Designing a nanobody against an acylphosphatase

The target is an acylphosphatase from Lactobacillaceae: MRKEIYLYGDTSFGGAKYFAQQNAMTLNLTGLSKKDKEKIIIEVQGPESTLDKYLKKVSKGSPFFKVTKVESKDIDEVSKEKTFAIK

The starting nanobody, numbered sequentially along its chain: QVQLQESGGGLVQAGGSLRLSCAASGSTFIFDIMGWYRQAPGKLRELVAAIRSGGKTLYADSVKGRFTISRDNAKNTVYLQMNSLKAEDTAVYYCNAQRFLHTGMLDYWGQGTQVTVSS

This is the structural model for those sequences.
Amino acid sequence: MRKEIYLYGDTSFGGAKYFAQQNAMTLNLTGLSKKDKEKIIIEVQGPESTLDKYLKKVSKGSPFFKVTKVESKDIDEVSKEKTFAIK
Amino acid sequence: QVQLQESGGGLVQAGGSLRLSCAASGSTFIFDIMGWYRQAPGKLRELVAAIRSGGKTLYADSVKGRFTISRDNAKNTVYLQMNSLKAEDTAVYYCNAQRFLHTGMLDYWGQGTQVTVSS
Repeated sequence: MRKEIYLYGDTSFGGAKYFAQQNAMTLNLTGLSKKDKEKIIIEVQGPESTLDKYLKKVSKGSPFFKVTKVESKDIDEVSKEKTFAIK
Repeated sequence: QVQLQESGGGLVQAGGSLRLSCAASGSTFIFDIMGWYRQAPGKLRELVAAIRSGGKTLYADSVKGRFTISRDNAKNTVYLQMNSLKAEDTAVYYCNAQRFLHTGMLDYWGQGTQVTVSS
């Protein structure tokens, strides 16, 4: 299963894409993260129950990135993906 | 091996000042973010201040106007100037340093230094 997740909030200090990556790597998930103004866009792929844990974790934000809104939807899987990339 | 060494903690009266230092050794690179966290008994560790290699800063609301974070990239050292100290600032203060790589993030912590503010 693959999800597209939007995390809205203040991204101005930086590090939010790496926050998304670190949480994904800890859970052995693959995907990507990229910054788009006042949000971080995440695509993350793995087992559904692990994706649910990931979504809950990243929705809490980090000391550098206060998440104010979260949106997610299911998207098509990517074959042969082995990493979580920073875009 | 990267190691972070805090210094400058101690006992101080309310209204007083302390300056914390944290030097990184065993690194050939400049950290992308350095910062200070604190943990009081029975509480979760919380961010106090952070500073990027380029100088951009972030402060917890509870310390704005009283604390100043700075760094010396040549010495791989981060400082926290703590002024107008309050009893509520009593905690163990931890140094943190992060390096961003396209393959992941390196995250290092110091052992902590006690700051005690007496009234």

Nothing here was tested at the bench, so all structures and effects on binding are computed predictions.

What happens if the nanobody's CDR2 loop changes threonine 57 to isoleucine and leucine 58 to glutamine? Thr57 only grazes the target's Phe13, while Leu58 rests against both Phe13 and Phe64. The candidate scores far below its parent, the starting design, and cannot be placed reliably on the target. Polar glutamine may be a poor partner for two aromatic rings, though either replacement could be responsible.

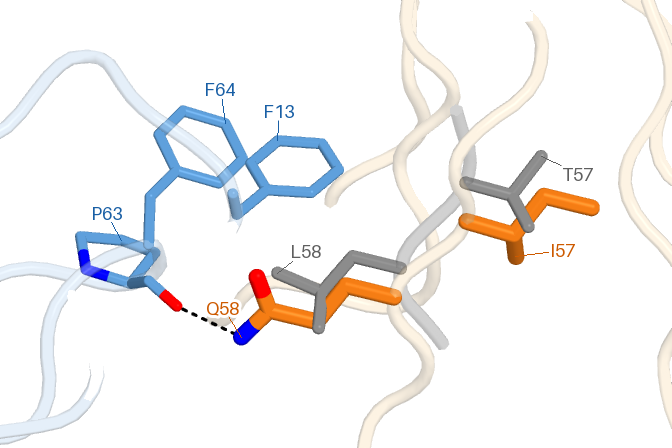
Leucine 58 to glutamine and threonine 57 to isoleucine near target Phe13, Pro63 and Phe64, with old side chains gray, new ones orange and target residues blue. Here and below, any dashes link polar atoms that lie close in one sampled model; the text follows the consensus of the predictions, so the two can differ.

How does the parent respond to alanine 50 to tryptophan and threonine 57 to phenylalanine? Ala50 in CDR2 touches target Phe13 and Phe64, and Thr57 lies at the edge of Phe13. Predicted affinity falls sharply, and no convincing complex emerges. Where a methyl group already reaches both rings, tryptophan probably lacks room.

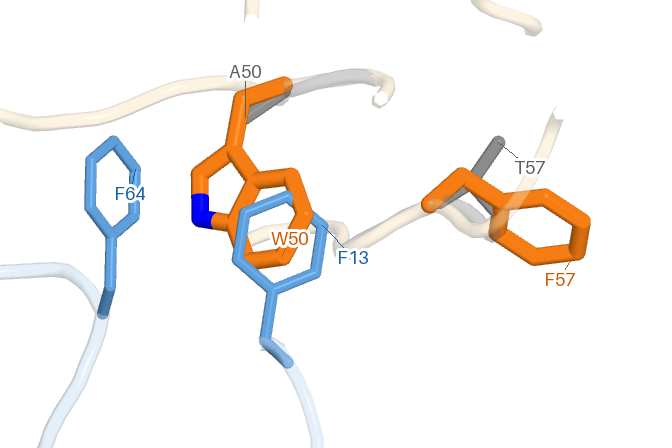
Alanine 50 to tryptophan and threonine 57 to phenylalanine, overlaid on the parent's pose with target Phe13 and Phe64.

What about alanine 50 to valine, together with phenylalanine 100 to tyrosine and leucine 101 to isoleucine in CDR3? Ala50 meets the target's two phenylalanines, Phe100 lies against target Gly15 and Tyr18, and Leu101 brushes Tyr18. The trio is predicted to diminish binding greatly, leaving the pose uncertain. Each replacement is modest, but extra branching or a hydroxyl could upset a close fit.

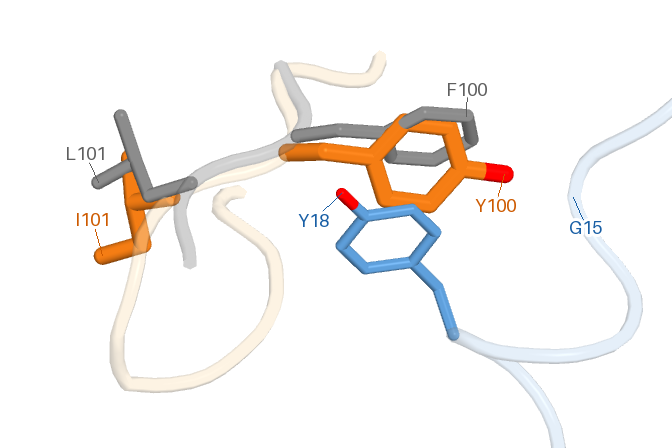
Phenylalanine 100 to tyrosine and leucine 101 to isoleucine, overlaid on the parent's pose with target Gly15 and Tyr18.

Both Ala50 and Leu58 contact target Phe13 and Phe64, so what follows from alanine 50 to lysine and leucine 58 to tryptophan? This candidate scores far below the parent and has no dependable pose. Adding a charge and so much bulk to one hydrophobic patch plausibly disrupts it.

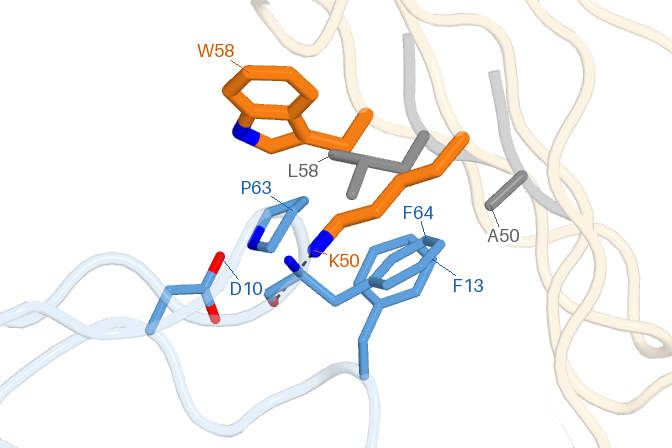
Alanine 50 to lysine and leucine 58 to tryptophan, with target Asp10, Phe13, Pro63 and Phe64.

How do lysine 56 to arginine, glutamine 98 to arginine and phenylalanine 100 to aspartate fare? Lys56 in CDR2 hydrogen-bonds to the backbone of target Ser12 and leans on Phe13. In CDR3, Gln98 skims target Phe64, and Phe100 covers Gly15 and Tyr18. Predicted affinity decreases steeply, with no clear placement of the nanobody. One likely cost is that a small, charged aspartate cannot supply the flat surface of a ring.

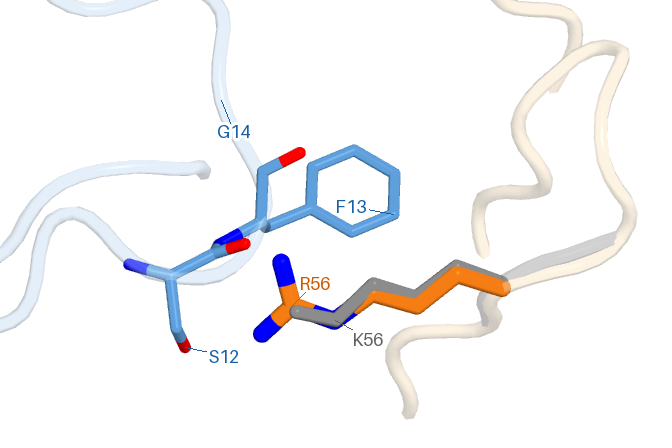
Lysine 56 to arginine, overlaid on the parent's pose with target Ser12, Phe13 and Gly14.

What is the effect of arginine 52 to lysine with leucine 101 to alanine? Arg52 in CDR2 lies along target Phe13 and hydrogen-bonds to its backbone, while Leu101 has slight contact with Tyr18. Predicted affinity falls. Lys52 keeps both interactions and Ala101 still brushes Tyr18, so the contacts do not explain the drop.

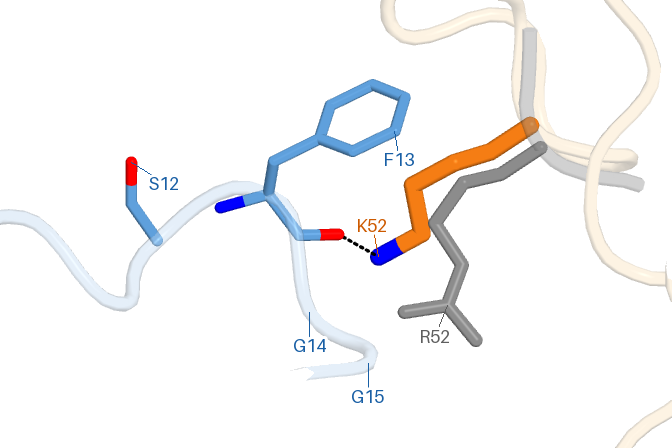
Arginine 52 to lysine, with target Ser12, Phe13, Gly14 and Gly15.

What if three CDR2 side chains shrink, through alanine 50 to serine, isoleucine 51 to valine and leucine 58 to glycine? Ala50 and Leu58 sit against target Phe13 and Phe64, whereas Ile51 hardly reaches Phe13. The candidate scores below the parent, and its pose is unresolved. Serine adds polarity and glycine removes a side chain, which may leave the rings poorly covered.

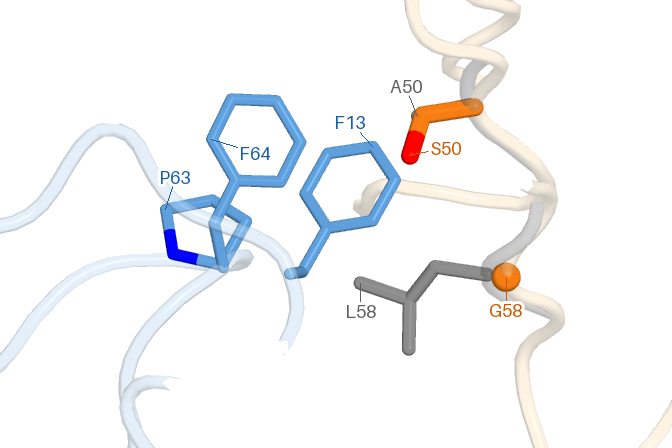
Alanine 50 to serine and leucine 58 to glycine, overlaid on the parent's pose with target Phe13, Pro63 and Phe64.

Where do arginine 52 to isoleucine and leucine 58 to tyrosine lead? Arg52 supplies a backbone hydrogen bond to target Phe13, and Leu58 spans Phe13 and Phe64. Predicted affinity is about unchanged, and the parent stays. The nanobody shifts, with Ile52 meeting both rings without the hydrogen bond and Tyr58 meeting Pro63 and Phe64. Its Tyr37, Leu47 and Ala50 lose contacts, but Lys56 and Phe100 gain some, and the Leu101 backbone bonds to target Tyr18. These gains and losses seem to cancel.

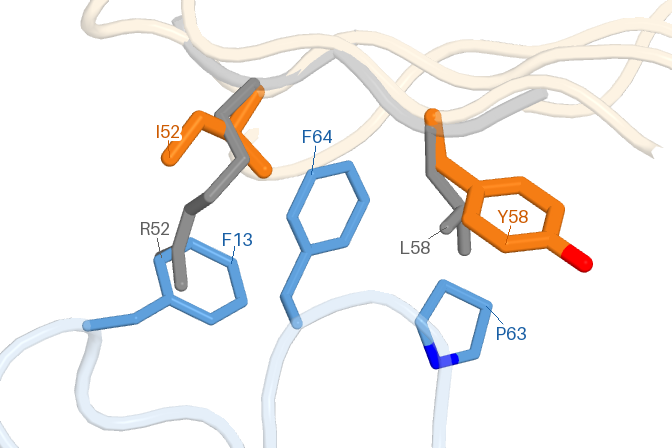
Leucine 58 to tyrosine and arginine 52 to isoleucine near target Phe13, Pro63 and Phe64, with the parent overlaid on the new pose.

What comes of isoleucine 33 to leucine and lysine 56 to valine? Ile33 in CDR1 presses on target Phe13 and Phe64, and Lys56 contacts Phe13 and the Ser12 backbone. The pair is predicted to diminish binding, and gives no trustworthy pose. Valine lacks lysine's reach and amino group, and leucine's different branching may fit the rings less well.

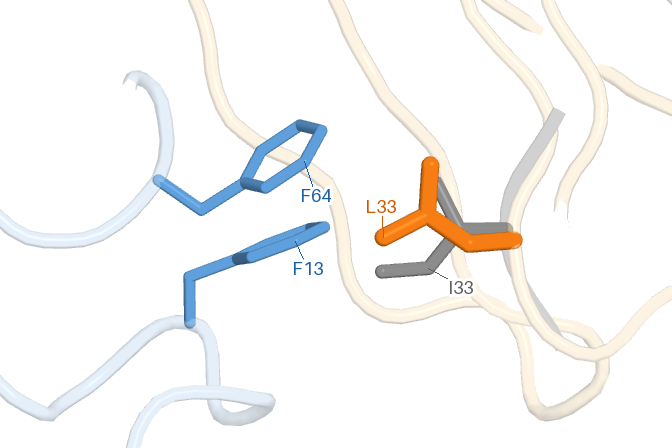
Isoleucine 33 to leucine, with target Phe13 and Phe64.

How does arginine 52 to lysine behave alongside leucine 101 to proline? Arg52 holds target Phe13, and Leu101 grazes Tyr18. This time the candidate scores far below the parent, with no settled pose. The same lysine did less badly beside alanine, which points to proline, perhaps because it constrains the loop and has no backbone NH.

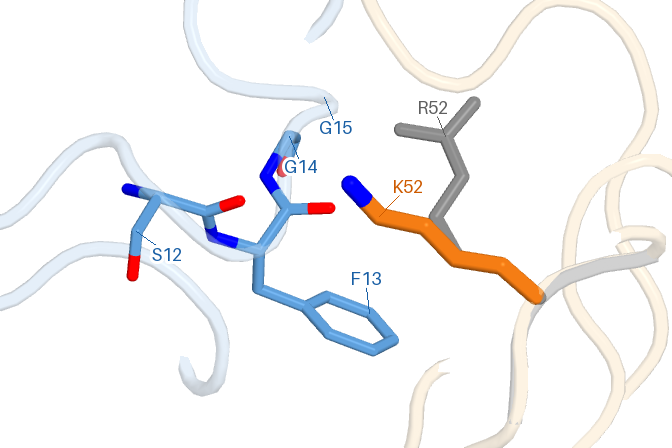
Arginine 52 to lysine, overlaid on the parent's pose with target Ser12, Phe13, Gly14 and Gly15.

And arginine 52 to lysine with histidine 102 to glutamate and glycine 104 to threonine? Arg52 bonds to target Phe13, while in CDR3 His102 lightly touches Gln21 and Ile86, and Gly104 skirts Tyr18 and Gln21. Predicted affinity rises, and this candidate becomes the parent. Lys52 preserves arginine's contacts, and Glu102 and Thr104 remain peripheral. However, the backbones of nanobody Leu101 and Thr103 now hydrogen-bond to target Tyr18 and Gln21, respectively, and Phe100 reaches Gly14. A better-seated CDR3 may outweigh losing Tyr37's contact with target Pro63 and Lys56's bond to the Ser12 backbone.

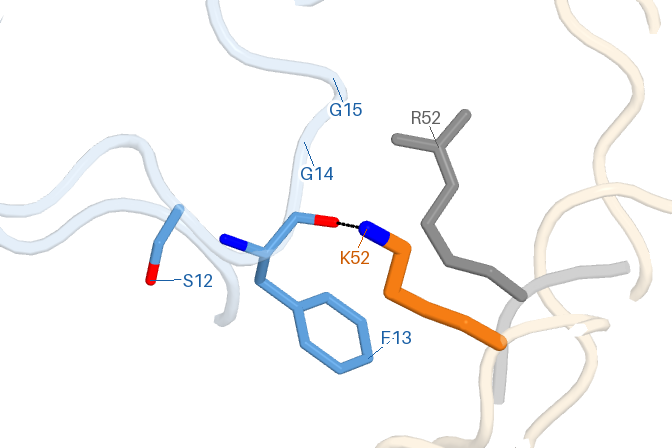
Arginine 52 to lysine beside target Ser12, Phe13, Gly14 and Gly15.

What do lysine 56 to arginine and leucine 58 to glycine do to this parent? Lys56 still has a hydrogen bond to target Ser12 and touches Phe13, and Leu58 covers Phe13 and Phe64. Predicted affinity decreases markedly. In a different pose, Arg56 keeps Phe13 but loses the bond, and Gly58 scarcely meets either ring. Lost hydrophobic cover is again a likely contributor.

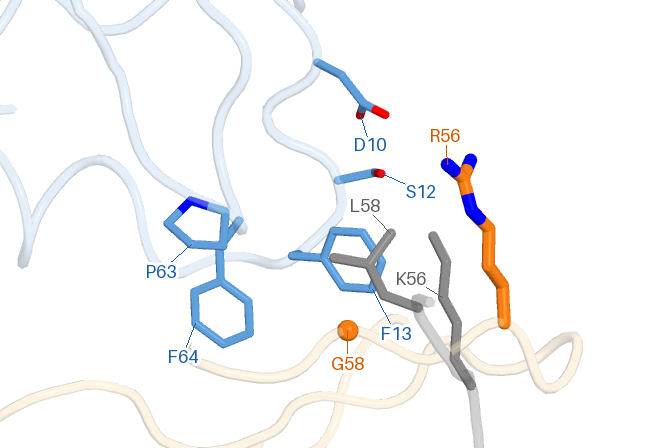
Lysine 56 to arginine and leucine 58 to glycine, with target Ser12, Phe13, Pro63 and Phe64.

What results from threonine 57 to serine and aspartate 107 to glutamine? Thr57 brushes target Phe13, and Asp107 in CDR3 has no lasting contact. The candidate scores about level with the parent and is not kept. Nanobody Lys52 gains a bond to the target's Ser12 backbone, but Ser57 remains marginal and Gln107 stays out of contact, which may be why little changes.

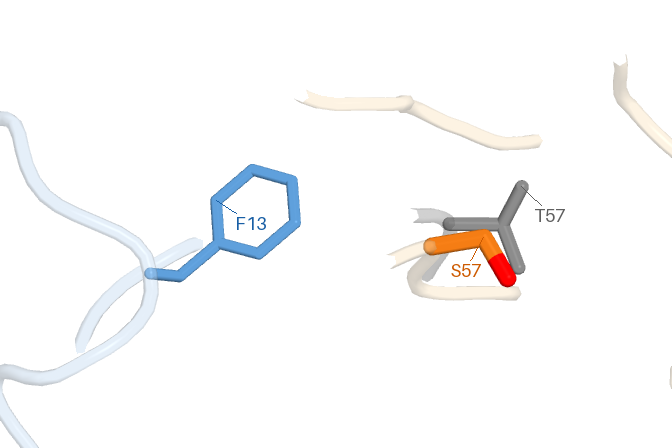
Threonine 57 to serine, with target Phe13.

What about phenylalanine 29 to tyrosine in CDR1, paired with aspartate 107 to glutamine? Neither old residue touches the target consistently. Predicted affinity holds roughly steady, and the parent remains. The new residues make no regular contact either, so they presumably have little to act on.

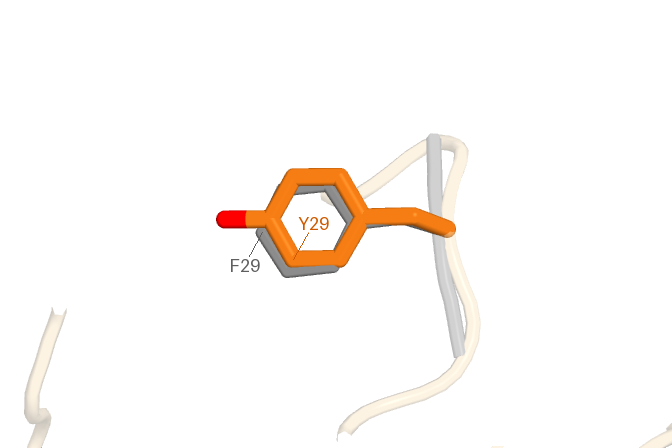
Phenylalanine 29 to tyrosine, with no target residue near enough to draw.

How do glutamine 98 to leucine and arginine 99 to histidine play out in CDR3? Gln98 only skims target Phe64, and Arg99 has no stable contact. Together they are predicted to boost binding, and the candidate takes over as parent. Leu98 sits firmly against Phe64, while His99 stays clear. Nanobody Met105 gains target Phe19, although Phe100 lets go of Gly14. Leucine extending the hydrophobic patch is the likeliest explanation, but it is not tested alone.

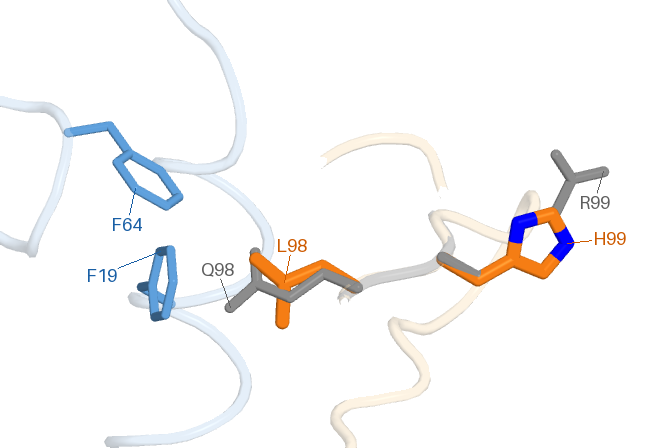
Glutamine 98 to leucine and arginine 99 to histidine, with target Phe19 and Phe64.

What do threonine 57 to serine and aspartate 107 to glutamine do in this setting? Thr57 still brushes target Phe13, and Asp107 now grazes Gln22. Predicted affinity increases, and both replacements are carried forward. Ser57 keeps its faint contact, and Gln107 lightly touches Phe19 and Gln22. The same pair was neutral before, so the replacements at 98 and 99 may have brought position 107 to where an uncharged side chain helps, though such light contacts are thin evidence.

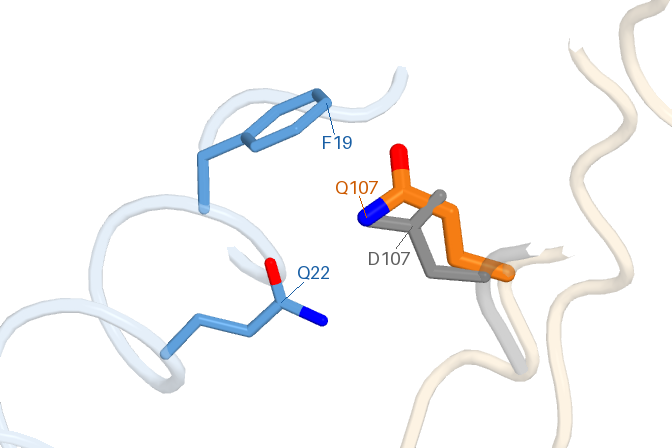
Aspartate 107 to glutamine, with target Phe19 and Gln22.

What happens with serine 57 to threonine, threonine 104 to glycine and glutamine 107 to aspartate, all starting residues? Ser57 lightly touches target Phe13, Thr104 borders Tyr18, Gln21 and Ile86, and Gln107 borders Phe19 and Gln22. The candidate scores below the parent. Asp107 loses contact, Gly104 grazes Gln21 and Met25, and the backbone bonds from nanobody Leu101 and Thr103 disappear. Glu102 bonds to target Gln21 instead, and Lys56 replaces Lys52 at the Ser12 backbone. Flexible glycine may let CDR3 slip from its seat.

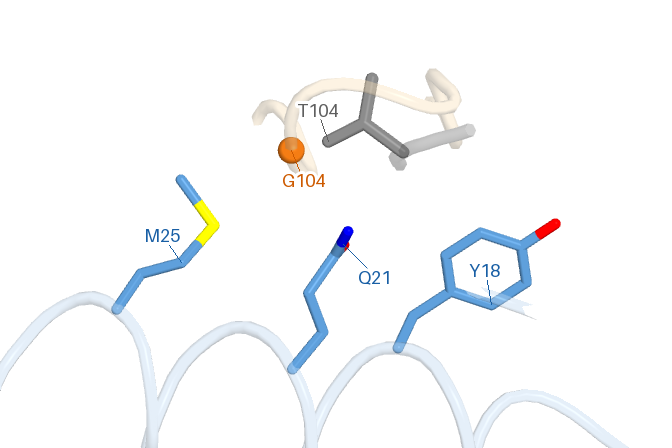
Threonine 104 to glycine, with target Tyr18, Gln21 and Met25.

How do lysine 52 to tyrosine and threonine 103 to glutamate compare? Lys52 lies on target Phe13 and bonds to the backbones of Ser12 and Phe13, while the Thr103 backbone bonds to Gln21. Predicted affinity falls a long way, and no reliable pose is found. Isoleucine was tolerated at 52 in a shifted pose, so lost bonds may not be the whole story; tyrosine's bulk or the new charge at 103 could also matter.

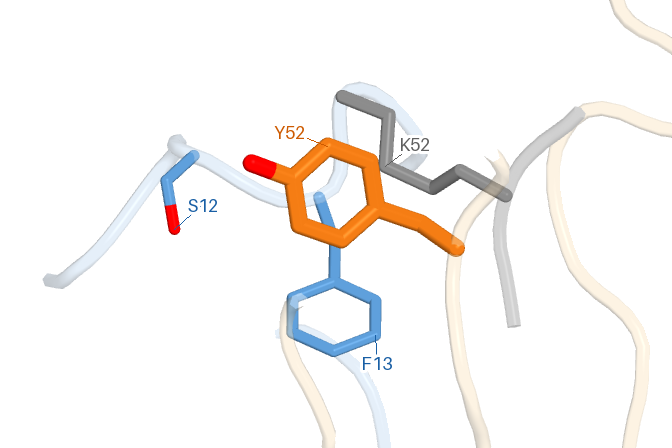
Lysine 52 to tyrosine, with target Ser12 and Phe13.

The best design carries Lys52, Ser57, Leu98, His99, Glu102, Thr104 and Gln107, scores far above the start, and has a confidently predicted interface: QVQLQESGGGLVQAGGSLRLSCAASGSTFIFDIMGWYRQAPGKLRELVAAIKSGGKSLYADSVKGRFTISRDNAKNTVYLQMNSLKAEDTAVYYCNALHFLETTMLQYWGQGTQVTVSS

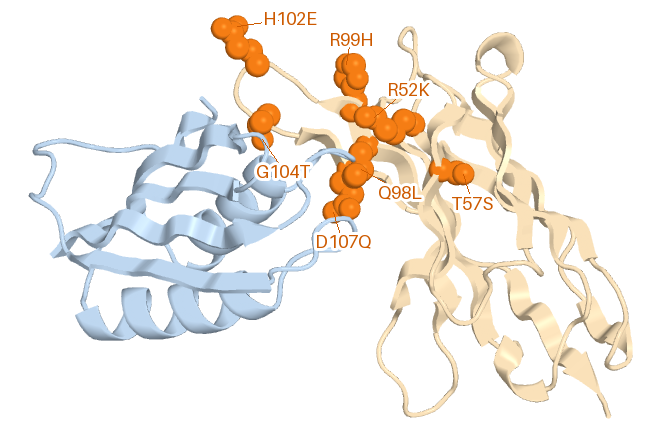
The final complex, with the target pale blue, the nanobody pale orange and side chains that differ from the start as orange spheres.

The predictions favor a close hydrophobic fit around the target's Phe13 and Phe64. Nanobody Ile33 and a small Ala50 meet both rings, Leu58 and Lys56 cover Phe13, and framework Leu47 and Tyr37 meet Phe64 and Pro63, respectively. Leu98 bridges Phe64 and Phe19. At 52, a long hydrogen-bond donor such as lysine suits the target's Ser12 and Phe13 backbone.

Along the target's helix, the predictions favor aromatic Phe100 against Gly15 and Tyr18, and hydrophobic Met105 against Tyr18 and Phe19. They also favor a CDR3 shape that lets the backbone at 101 and 103 bond to Tyr18 and Gln21, seen with threonine at 104, and possibly uncharged glutamine at 107.

They argue against larger or polar residues at 50, glycine or glutamine at 58, aspartate at 100 and proline at 101. Every candidate combines replacements, so these warnings are inferences, and a pair that is neutral in one parent can be predicted to help in another.